Nanobody design against a Bradyrhizobium DUF6894 protein

This site on the DUF6894 domain-containing protein from Bradyrhizobium poses a mixed chemical problem: hydrophobic side chains from helix and strand lie beside loops rich in both acids and bases. A binder must cover the greasy surface without stranding those charges away from water.

Target sequence: MPRYFFHVTHKRRELDREGYELPDEHAAWKEATVTAGQILQGLHGKLTPDREWRIEVVDESRNTLYVLRINAEKRT

Starting nanobody: QLQLVESGGGLVQAGGSMRLSCAASRNVDFLIMGWHRQAPGKQRELVAKIIATMTRYADSVKGRFTISRDNTKNTVYLQMNSLKVEDTAVYYCAAVVLEDLERYWGQGTQVTVSS

A model of the two together, with the target as the first chain:
């Protein structure tokens, strides 16, 4: 089963060293969206404007398959 | 200061089962939670980890151990079945706190599997 790596970046980077076995790239994308939901739910309005959260999905060949970015902007 | 408190360790016969628990000292949201172990004379190794719905297991425990979490109790569990003498180690809880992405470790709990 292919392995995919989920790196999370905000004020610092949490590197996924072991990865996760998933059936295909579509499954990896779905899990990235679930992870993004966890981040938004857990922040409870603490998302800092002008600083993004980034989830990078990387395969075993070190190809970046997806980059999911979460940004907030305060409008005046 | 966050503290992770492991419990559930002890002595068990080979072939037996045991469940470890790890609870946070305060209410926080975790991004990543996991279990590591260190046997005498060996380096600490990953046993299991979980992020969102994804789990990763060390090959040596795959099919025998199950990681789970209860977000309402800020607790992660390691269910260990079909225990072997080789599973004897100090088991450490690890977690990455969502707010700052810092990694925290528990003090460990001894698991001893006798033949």
């Amino acid at each position: 089963m292919p392995r995919y790596f989920f790196h999370v970046t905000h004020k610092r980077r949490e590197l996924d060293r072991e990865g996760y076995e998933l059936p295909d790239e579509h499954a990896a994308w779905k899990e990235a969206t679930v992870t993004a939901g966890q981040i938004l739910q857990g922040l409870h309005g603490k998302l800092t404007p002008d600083r993004e959260w980034r989830i990078e999905v990387v395969d075993e060949s070190r190809n970046t398959l997806y980059v999911l970015r979460i940004n907030a902007e305060k409008r005046t | 200061q966050l503290q992770l408190v492991e419990s559930g360790g002890g002595l068990v016969q080979a072939g037996g089962s045991m469940r470890l628990s790890c609870a946070a000292s305060r209410n926080v949201d975790f991004l990543i939670m996991g279990w590591h172990r260190q046997a005498p004379g060996k380096q600490r190794e990953l046993v299991a980890k979980i992020i969102a719905t994804m789990t990763r297991y060390a090959d040596s425990v795959k099919g025998r151990f199950t990681i789970s979490r209860d977000n309402t109790k800020n607790t992660v569990y390691l269910q260990m079945n079909s225990l072997k003498v080789e599973d004897t180690a100090v088991y450490y809880c690890a977690a990455v706190v969502l707010e700052d992405l810092e990694r925290y470790w528990g003090q460990g709990t001894q698991v001893t599997v006798s033949s």

Nothing was measured experimentally; all structures and binding effects are computational predictions. Numbering runs sequentially along each chain, not by an antibody scheme. Each step made swaps in the working design, the best nanobody so far, and was judged against it. Swaps were discarded unless described as kept.

The first step changed isoleucine 32 to histidine in CDR1 and methionine 54 to isoleucine in CDR2. Ile32 had touched target Glu14, and Met54 target Phe6, Tyr20, Leu22 and Glu31. The pair was predicted to be neutral. His32 hydrogen-bonded to Glu14, while Ile54 retained its neighbours and added a backbone hydrogen bond to Glu31. Losses elsewhere, including binder Arg56's salt bridge to target Glu21, may have cancelled the gains.

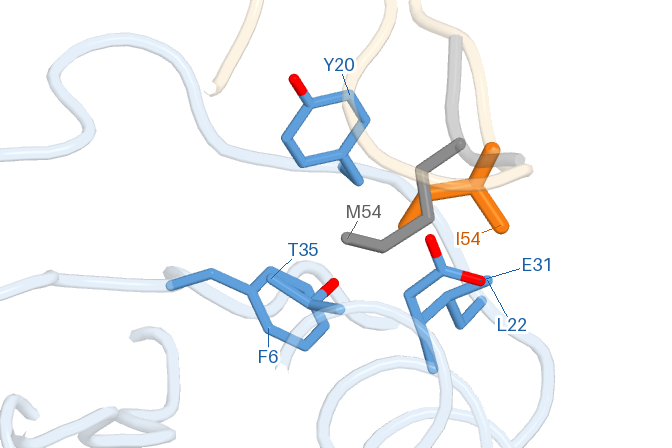
Methionine 54 (gray) to isoleucine (orange), with target Phe6, Tyr20, Leu22 and Glu31 (blue). In every panel, a dashed line is a polar contact in that particular model; the text goes by what most predictions agree on, which may be fewer bonds.

In CDR1, aspartate 29 to glycine came with phenylalanine 30 to glutamine. Asp29 had rested on target Gly42, and Phe30 had a backbone hydrogen bond to target Gln38. Predicted binding was much weaker. The complex could not be modelled reliably, leaving the cause unknown.

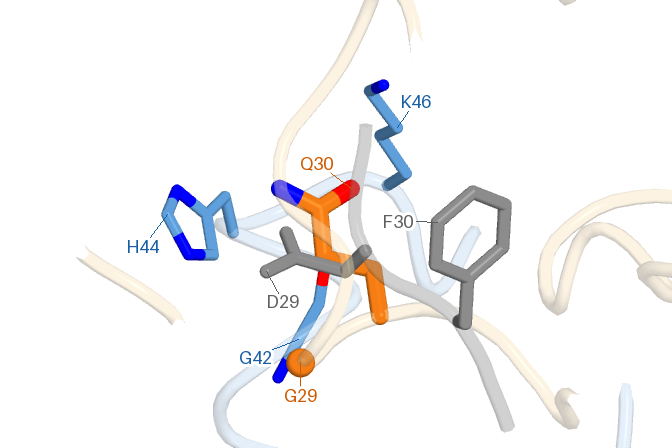
Aspartate 29 to glycine and phenylalanine 30 to glutamine, near target Gly42, His44 and Lys46.

Leucine 98 to histidine altered a CDR3 residue lying against target Ile39, Gly42 and Trp53. The predicted effect was negative. Histidine reached the same residues, but its polar ring probably suited this hydrophobic patch less well, and binder Phe30 lost its bond to target Gln38.

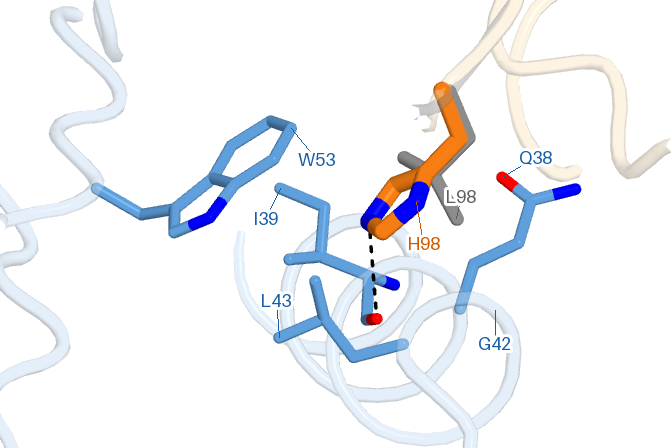
Leucine 98 to histidine, beside target Ile39, Gly42 and Trp53.

Isoleucine 32 to proline, beside target Glu14, was paired with arginine 56 to histidine in CDR2. Arg56 had touched target Glu18 and Tyr20 and bridged to Glu21, while sitting close to the like charge of target Arg3. This variant came out far behind in the prediction, with no trustworthy binding geometry. Proline may have distorted the backbone, though neither swap was isolated.

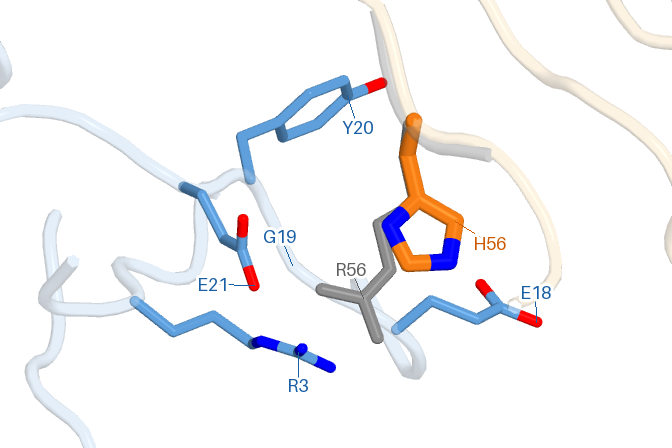
Arginine 56 to histidine, near target Arg3, Tyr20 and Glu21.

Methionine 54 to isoleucine was then tried alone, against target Phe6, Tyr20, Leu22 and Glu31. It was inferior by the score. Those contacts persisted, although binder Glu102 lost its salt bridge to target Arg12. Flexible methionine may fit better than a branched chain, and His32 may have compensated in the first step.

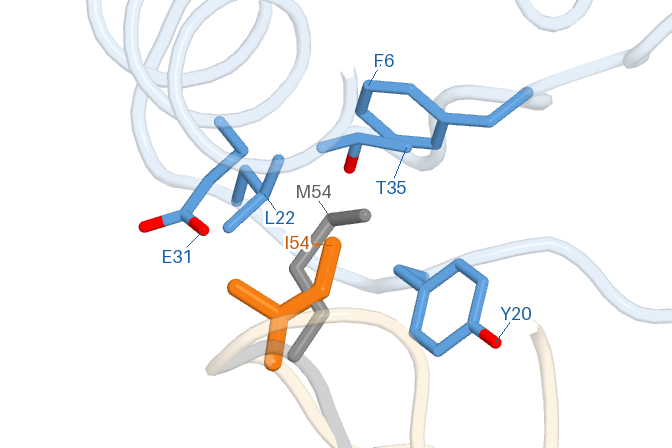
Methionine 54 to isoleucine, among target Phe6, Tyr20 and Leu22.

The next step combined phenylalanine 30 to leucine, at the bond to target Gln38, with isoleucine 51 to valine, where CDR2 met target Tyr20 and Thr35. Predicted binding weakened. Leu30 preserved the backbone bond, but Val51 no longer reached Thr35, suggesting that it was too short.

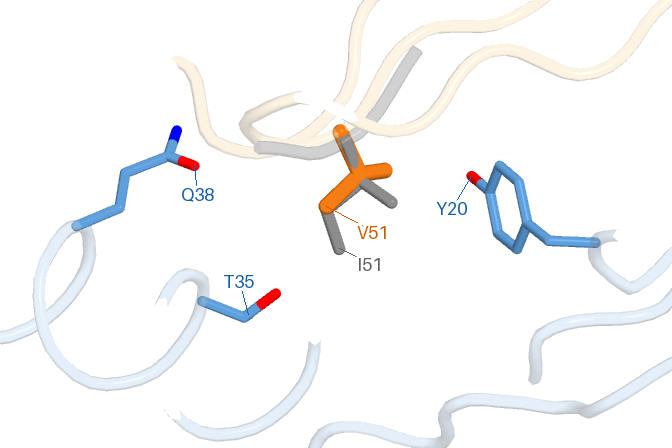
Isoleucine 51 to valine, with target Tyr20, Thr35 and Gln38.

Phenylalanine 30 to tyrosine added a hydroxyl to the residue bonded to target Gln38. The swap was predicted to be strongly deleterious. Tyr30 gave up that bond and lay against target Gly42, while binder Asp29, Leu31 and Met54 lost target Gly42, Val8 and Leu22, respectively. A small addition had apparently shifted the wider interface.

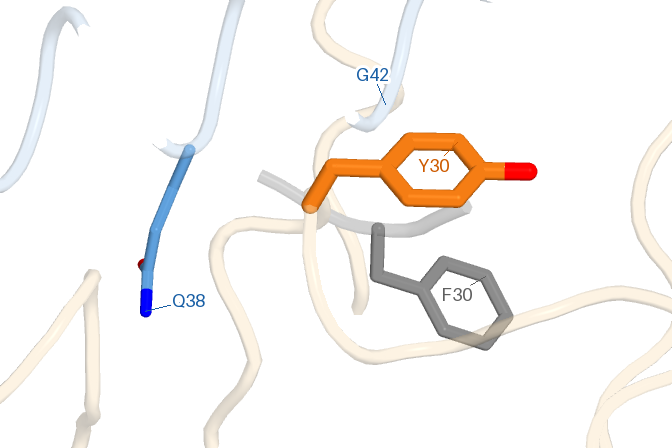
Phenylalanine 30 to tyrosine near target Gln38 and Gly42, with the old binder laid onto the new pose.

Isoleucine 32 to valine, lysine 49 to arginine and isoleucine 51 to arginine came together. On the target, Ile32 had touched Glu14, Lys49 of CDR2 had salt-bridged Asp16 and Glu18, and Ile51 had met Tyr20 and Thr35. The result was far inferior by the score. Arg49 held the bridges and Arg51 added its own to Glu14 and Asp16, but Val32 lost steady contact. Burying a charge against target Phe6 and Tyr20 may have cost more than the new pairings repaid.

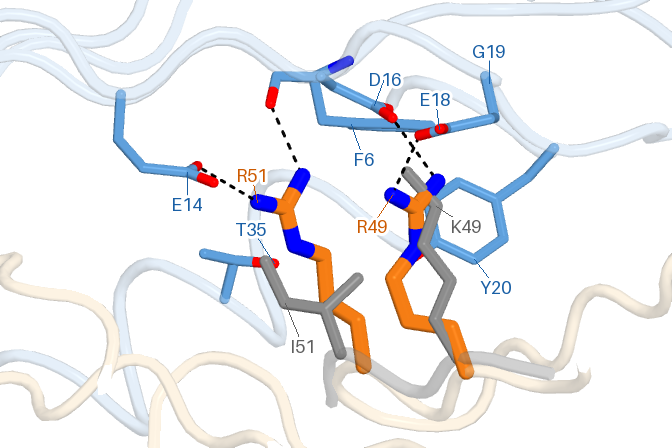
Lysine 49 and isoleucine 51 to arginine, with target Phe6, Glu14, Asp16 and Glu18.

Arginine 56 to leucine, by target Arg3 and Glu21, accompanied leucine 98 to phenylalanine, on target Ile39, Gly42 and Trp53. The predicted effect was strongly negative. Leu56 still touched target Glu18 and Tyr20 but could form no salt bridge, and Phe98 reached only Ile39. The rigid ring probably fitted that patch poorly.

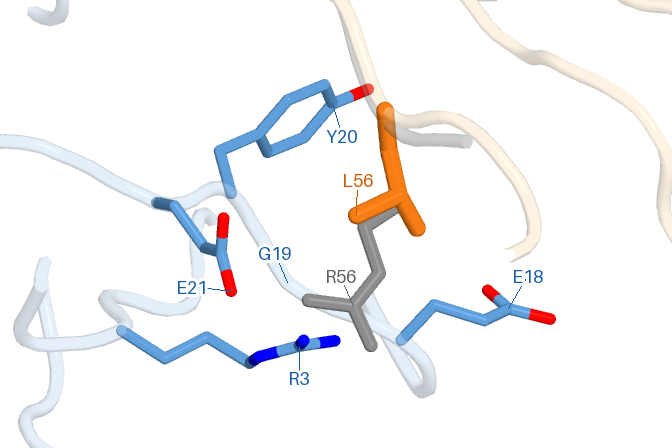
Arginine 56 to leucine, beside target Glu18, Tyr20 and Glu21.

Another step made isoleucine 32 to tyrosine, alanine 52 to leucine and arginine 56 to threonine. The old residues had touched target Glu14, Val34 and the Tyr20 loop, respectively. It came out behind in the prediction. Tyr32 hydrogen-bonded to Glu14, Thr56 to the backbone of target Gly19, and Leu52 lay against target Val34 and Gln38. Binder Phe30 and Ile51 lost Gln38 and Thr35, perhaps because leucine crowded the target helix.

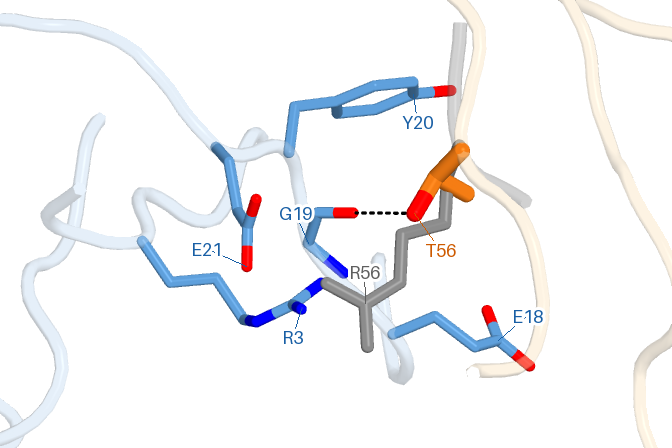
Arginine 56 to threonine, near target Gly19 and Tyr20.

Arginine 56 to tyrosine and leucine 98 to isoleucine revisited the positions facing target Arg3 and Tyr20, and Ile39 and Trp53. Predicted binding was much stronger, and both swaps were kept. Tyr56 lay against target Glu18 and Tyr20, giving up the Glu21 bridge but ending the repulsion with Arg3. Ile98 traded Trp53 for target Leu43, and binder Ala52 and Thr53 gained contacts on the helix. Leucine and threonine at 56 had also removed the charge, so the aromatic ring, isoleucine's shape or both probably mattered.

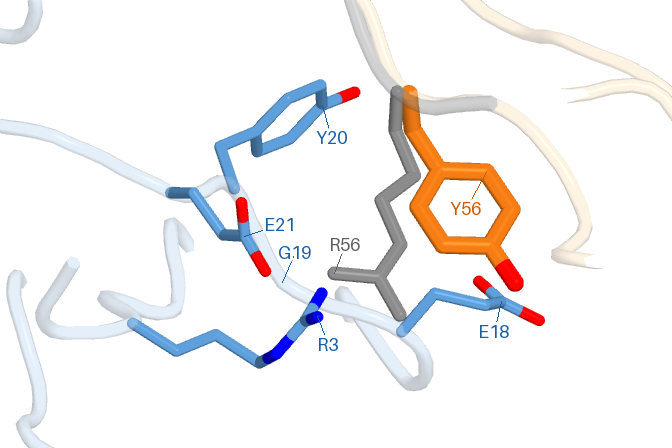
Arginine 56 to tyrosine, with target Arg3, Glu18 and Tyr20.

Isoleucine 51 to asparagine and tyrosine 56 to phenylalanine both changed residues resting on target Tyr20. The pair was predicted to be deleterious. Phe56 preserved tyrosine's contacts, whereas Asn51 only grazed Tyr20 and left target Thr35, making lost hydrophobic contact at 51 the likelier cause.

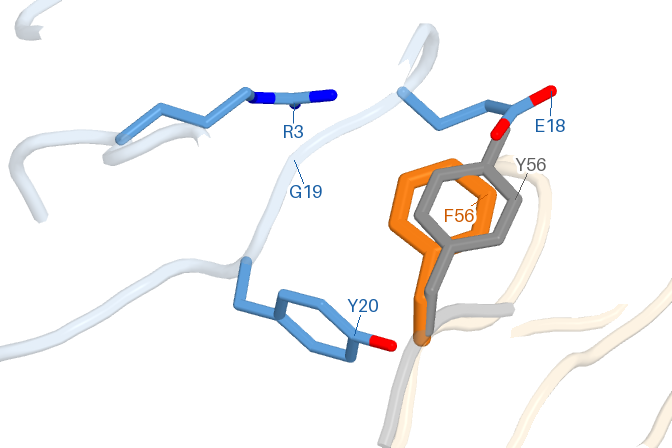
Tyrosine 56 to phenylalanine, beside target Glu18 and Tyr20.

Lysine 49 to tyrosine, alanine 52 to phenylalanine and isoleucine 98 to glutamine followed. On the target, Lys49 had bridged Asp16 and Glu18, Ala52 had touched Val34 and Thr35, and Ile98 had covered Ile39, Gly42 and Leu43. Predicted binding became far weaker, and no dependable complex emerged. Lost charge pairing, crowding and misplaced polarity were all plausible causes.

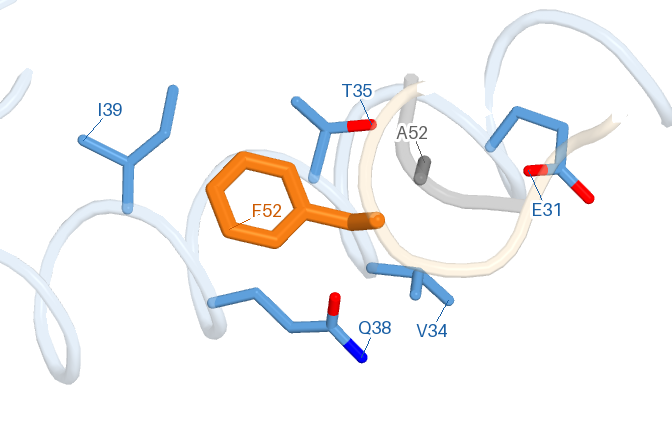
Alanine 52 to phenylalanine, near target Val34, Thr35 and Gln38.

Valine 97 to leucine changed a CDR3 residue without any consistent target contact. It came out ahead in the prediction and was kept. Leu97 made no stable contact either, and binder Ile51 lost target Thr35, so the contacts did not explain the gain.

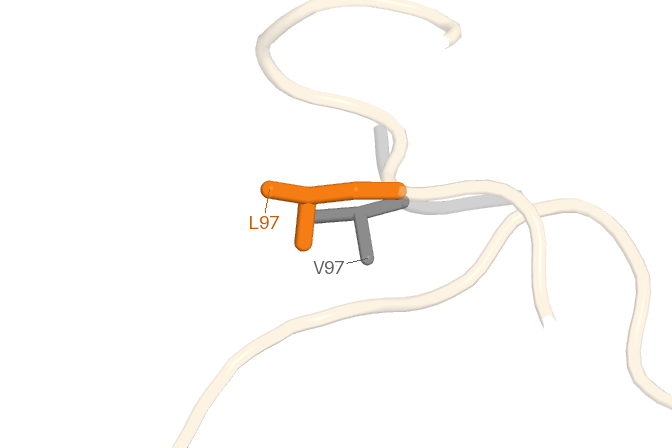
Valine 97 to leucine, with no target residue close enough to draw.

Further along CDR3, leucine 101 to tyrosine joined glutamate 102 to aspartate. Leu101 had nestled among target Val8, His10, Arg12 and Trp53, while Glu102 had only brushed Arg12. The variant was inferior by the score. Yet Tyr101 added a hydrogen bond to the Val8 backbone, and Asp102 bridged to Arg12. Binder Ile32 lost target Glu14, but the contacts offered no clear explanation.

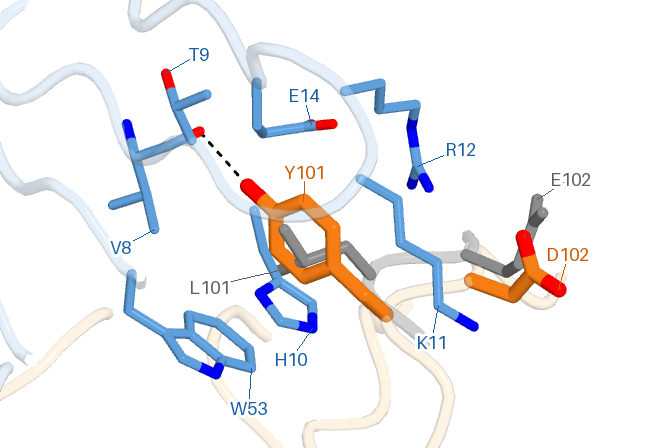
Leucine 101 to tyrosine and glutamate 102 to aspartate, with target Val8, Arg12 and Trp53.

Isoleucine 51 to aspartate, glutamate 99 to arginine and leucine 101 to asparagine were tried together. Ile51 had touched target Tyr20, Glu99 had bridged to target Lys46, and Leu101 had covered target Val8 and Trp53. The predicted effect was sharply negative. The binder could not be placed with confidence, possibly because hydrophobic contacts had turned polar and an attraction had become a repulsion.

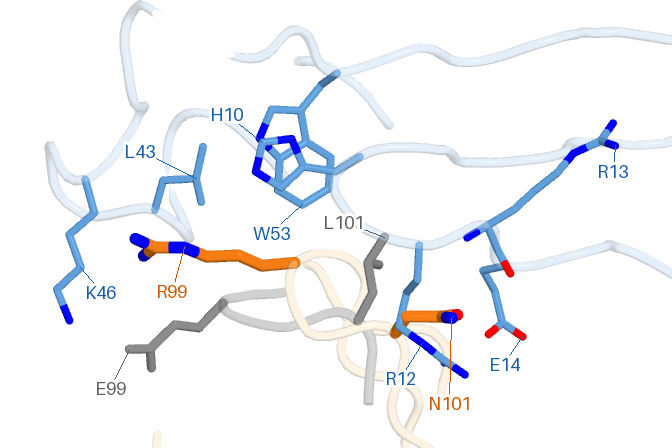
Glutamate 99 to arginine and leucine 101 to asparagine, laid onto the earlier pose near target Arg12, Lys46 and Trp53.

Aspartate 29 to glycine, isoleucine 51 to methionine and tyrosine 56 to histidine came next. On the target, Asp29 had touched Gly42 and hydrogen-bonded to His44, Ile51 had met Tyr20, and Tyr56 had covered Glu18 and Tyr20. The combination was predicted to be beneficial and was kept. Gly29 made little contact, but Met51 spanned target Phe6, Tyr20 and Thr35, His56 added a hydrogen bond to the target Gly19 backbone, and binder Ile98 gained target Trp53. Methionine's reach and histidine's polar ring probably helped, though no swap was isolated.

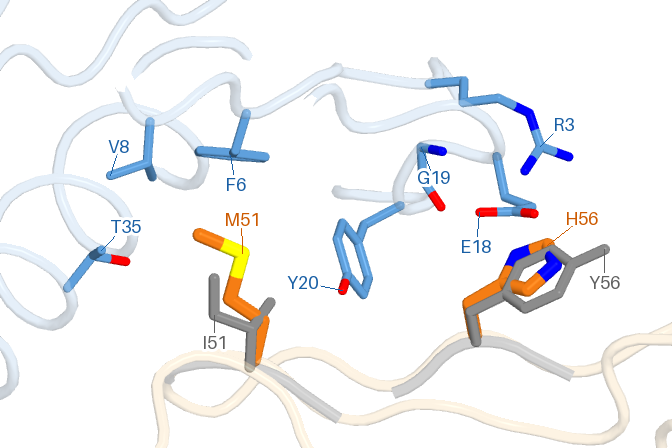
Isoleucine 51 to methionine and tyrosine 56 to histidine, with target Phe6, Gly19, Tyr20 and Thr35.

Alanine 52 to valine, on target Val34, was combined with isoleucine 98 to tyrosine, on target Ile39, Gly42, Leu43 and Trp53. The pair fell far behind in the prediction. Val52 moved to target Thr35 and Gln38, while Tyr98 gained Gln38 but lost Leu43 and Trp53. Binder Met54 also left target Leu22, suggesting that added bulk had displaced the binder along the helix.

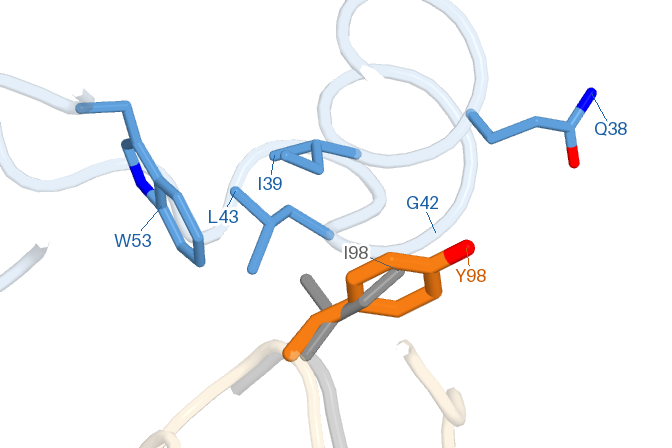
Isoleucine 98 to tyrosine, beside target Gln38, Ile39, Leu43 and Trp53.

The best design overall carried Gly29, Met51, His56, Leu97 and Ile98. It was far superior to the start by the score, with a confidently modelled interface.

Final nanobody: QLQLVESGGGLVQAGGSMRLSCAASRNVGFLIMGWHRQAPGKQRELVAKIMATMTHYADSVKGRFTISRDNTKNTVYLQMNSLKVEDTAVYYCAAVLIEDLERYWGQGTQVTVSS

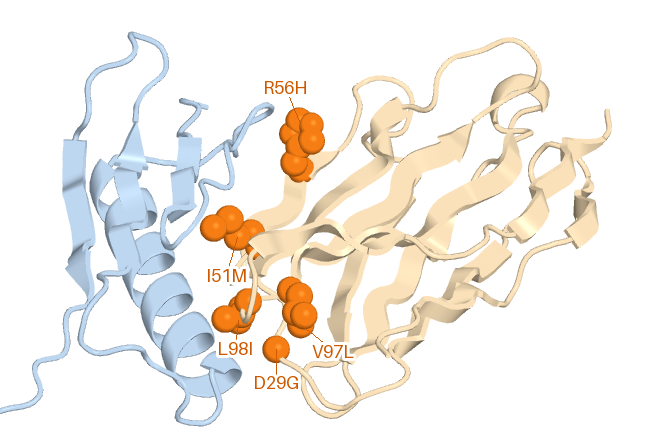
The final complex, with the target pale blue, the binder pale orange and the changed side chains as orange spheres.

The predictions favored flexible hydrophobic side chains at binder positions 51 and 54, ideally methionines, around target Phe6 and Tyr20, with tyrosine or histidine at 56 rather than a positive charge beside target Arg3. They favored a small Ala52 against the target helix, and aliphatic Ile98 and Leu101 around target Trp53. Leu97 and Phe30 were also preferred, although neither had a steady contact in the final model. Around this core, binder Lys49 paired with target Asp16 and Glu18, and binder Lys62, Glu99, Glu102 and Arg103 with target Glu21, Lys46, Arg12 and Glu14, respectively.

The predictions disfavored tyrosine at 30, isoleucine at 54 and histidine at 98 as single swaps. Less certainly, since these came in combinations, they disfavored short or charged residues at 51, bulk at 52, proline at 32, and aromatic or polar residues at 98 and 101. Extra hydrogen bonds and salt bridges were often not enough to strengthen predicted binding.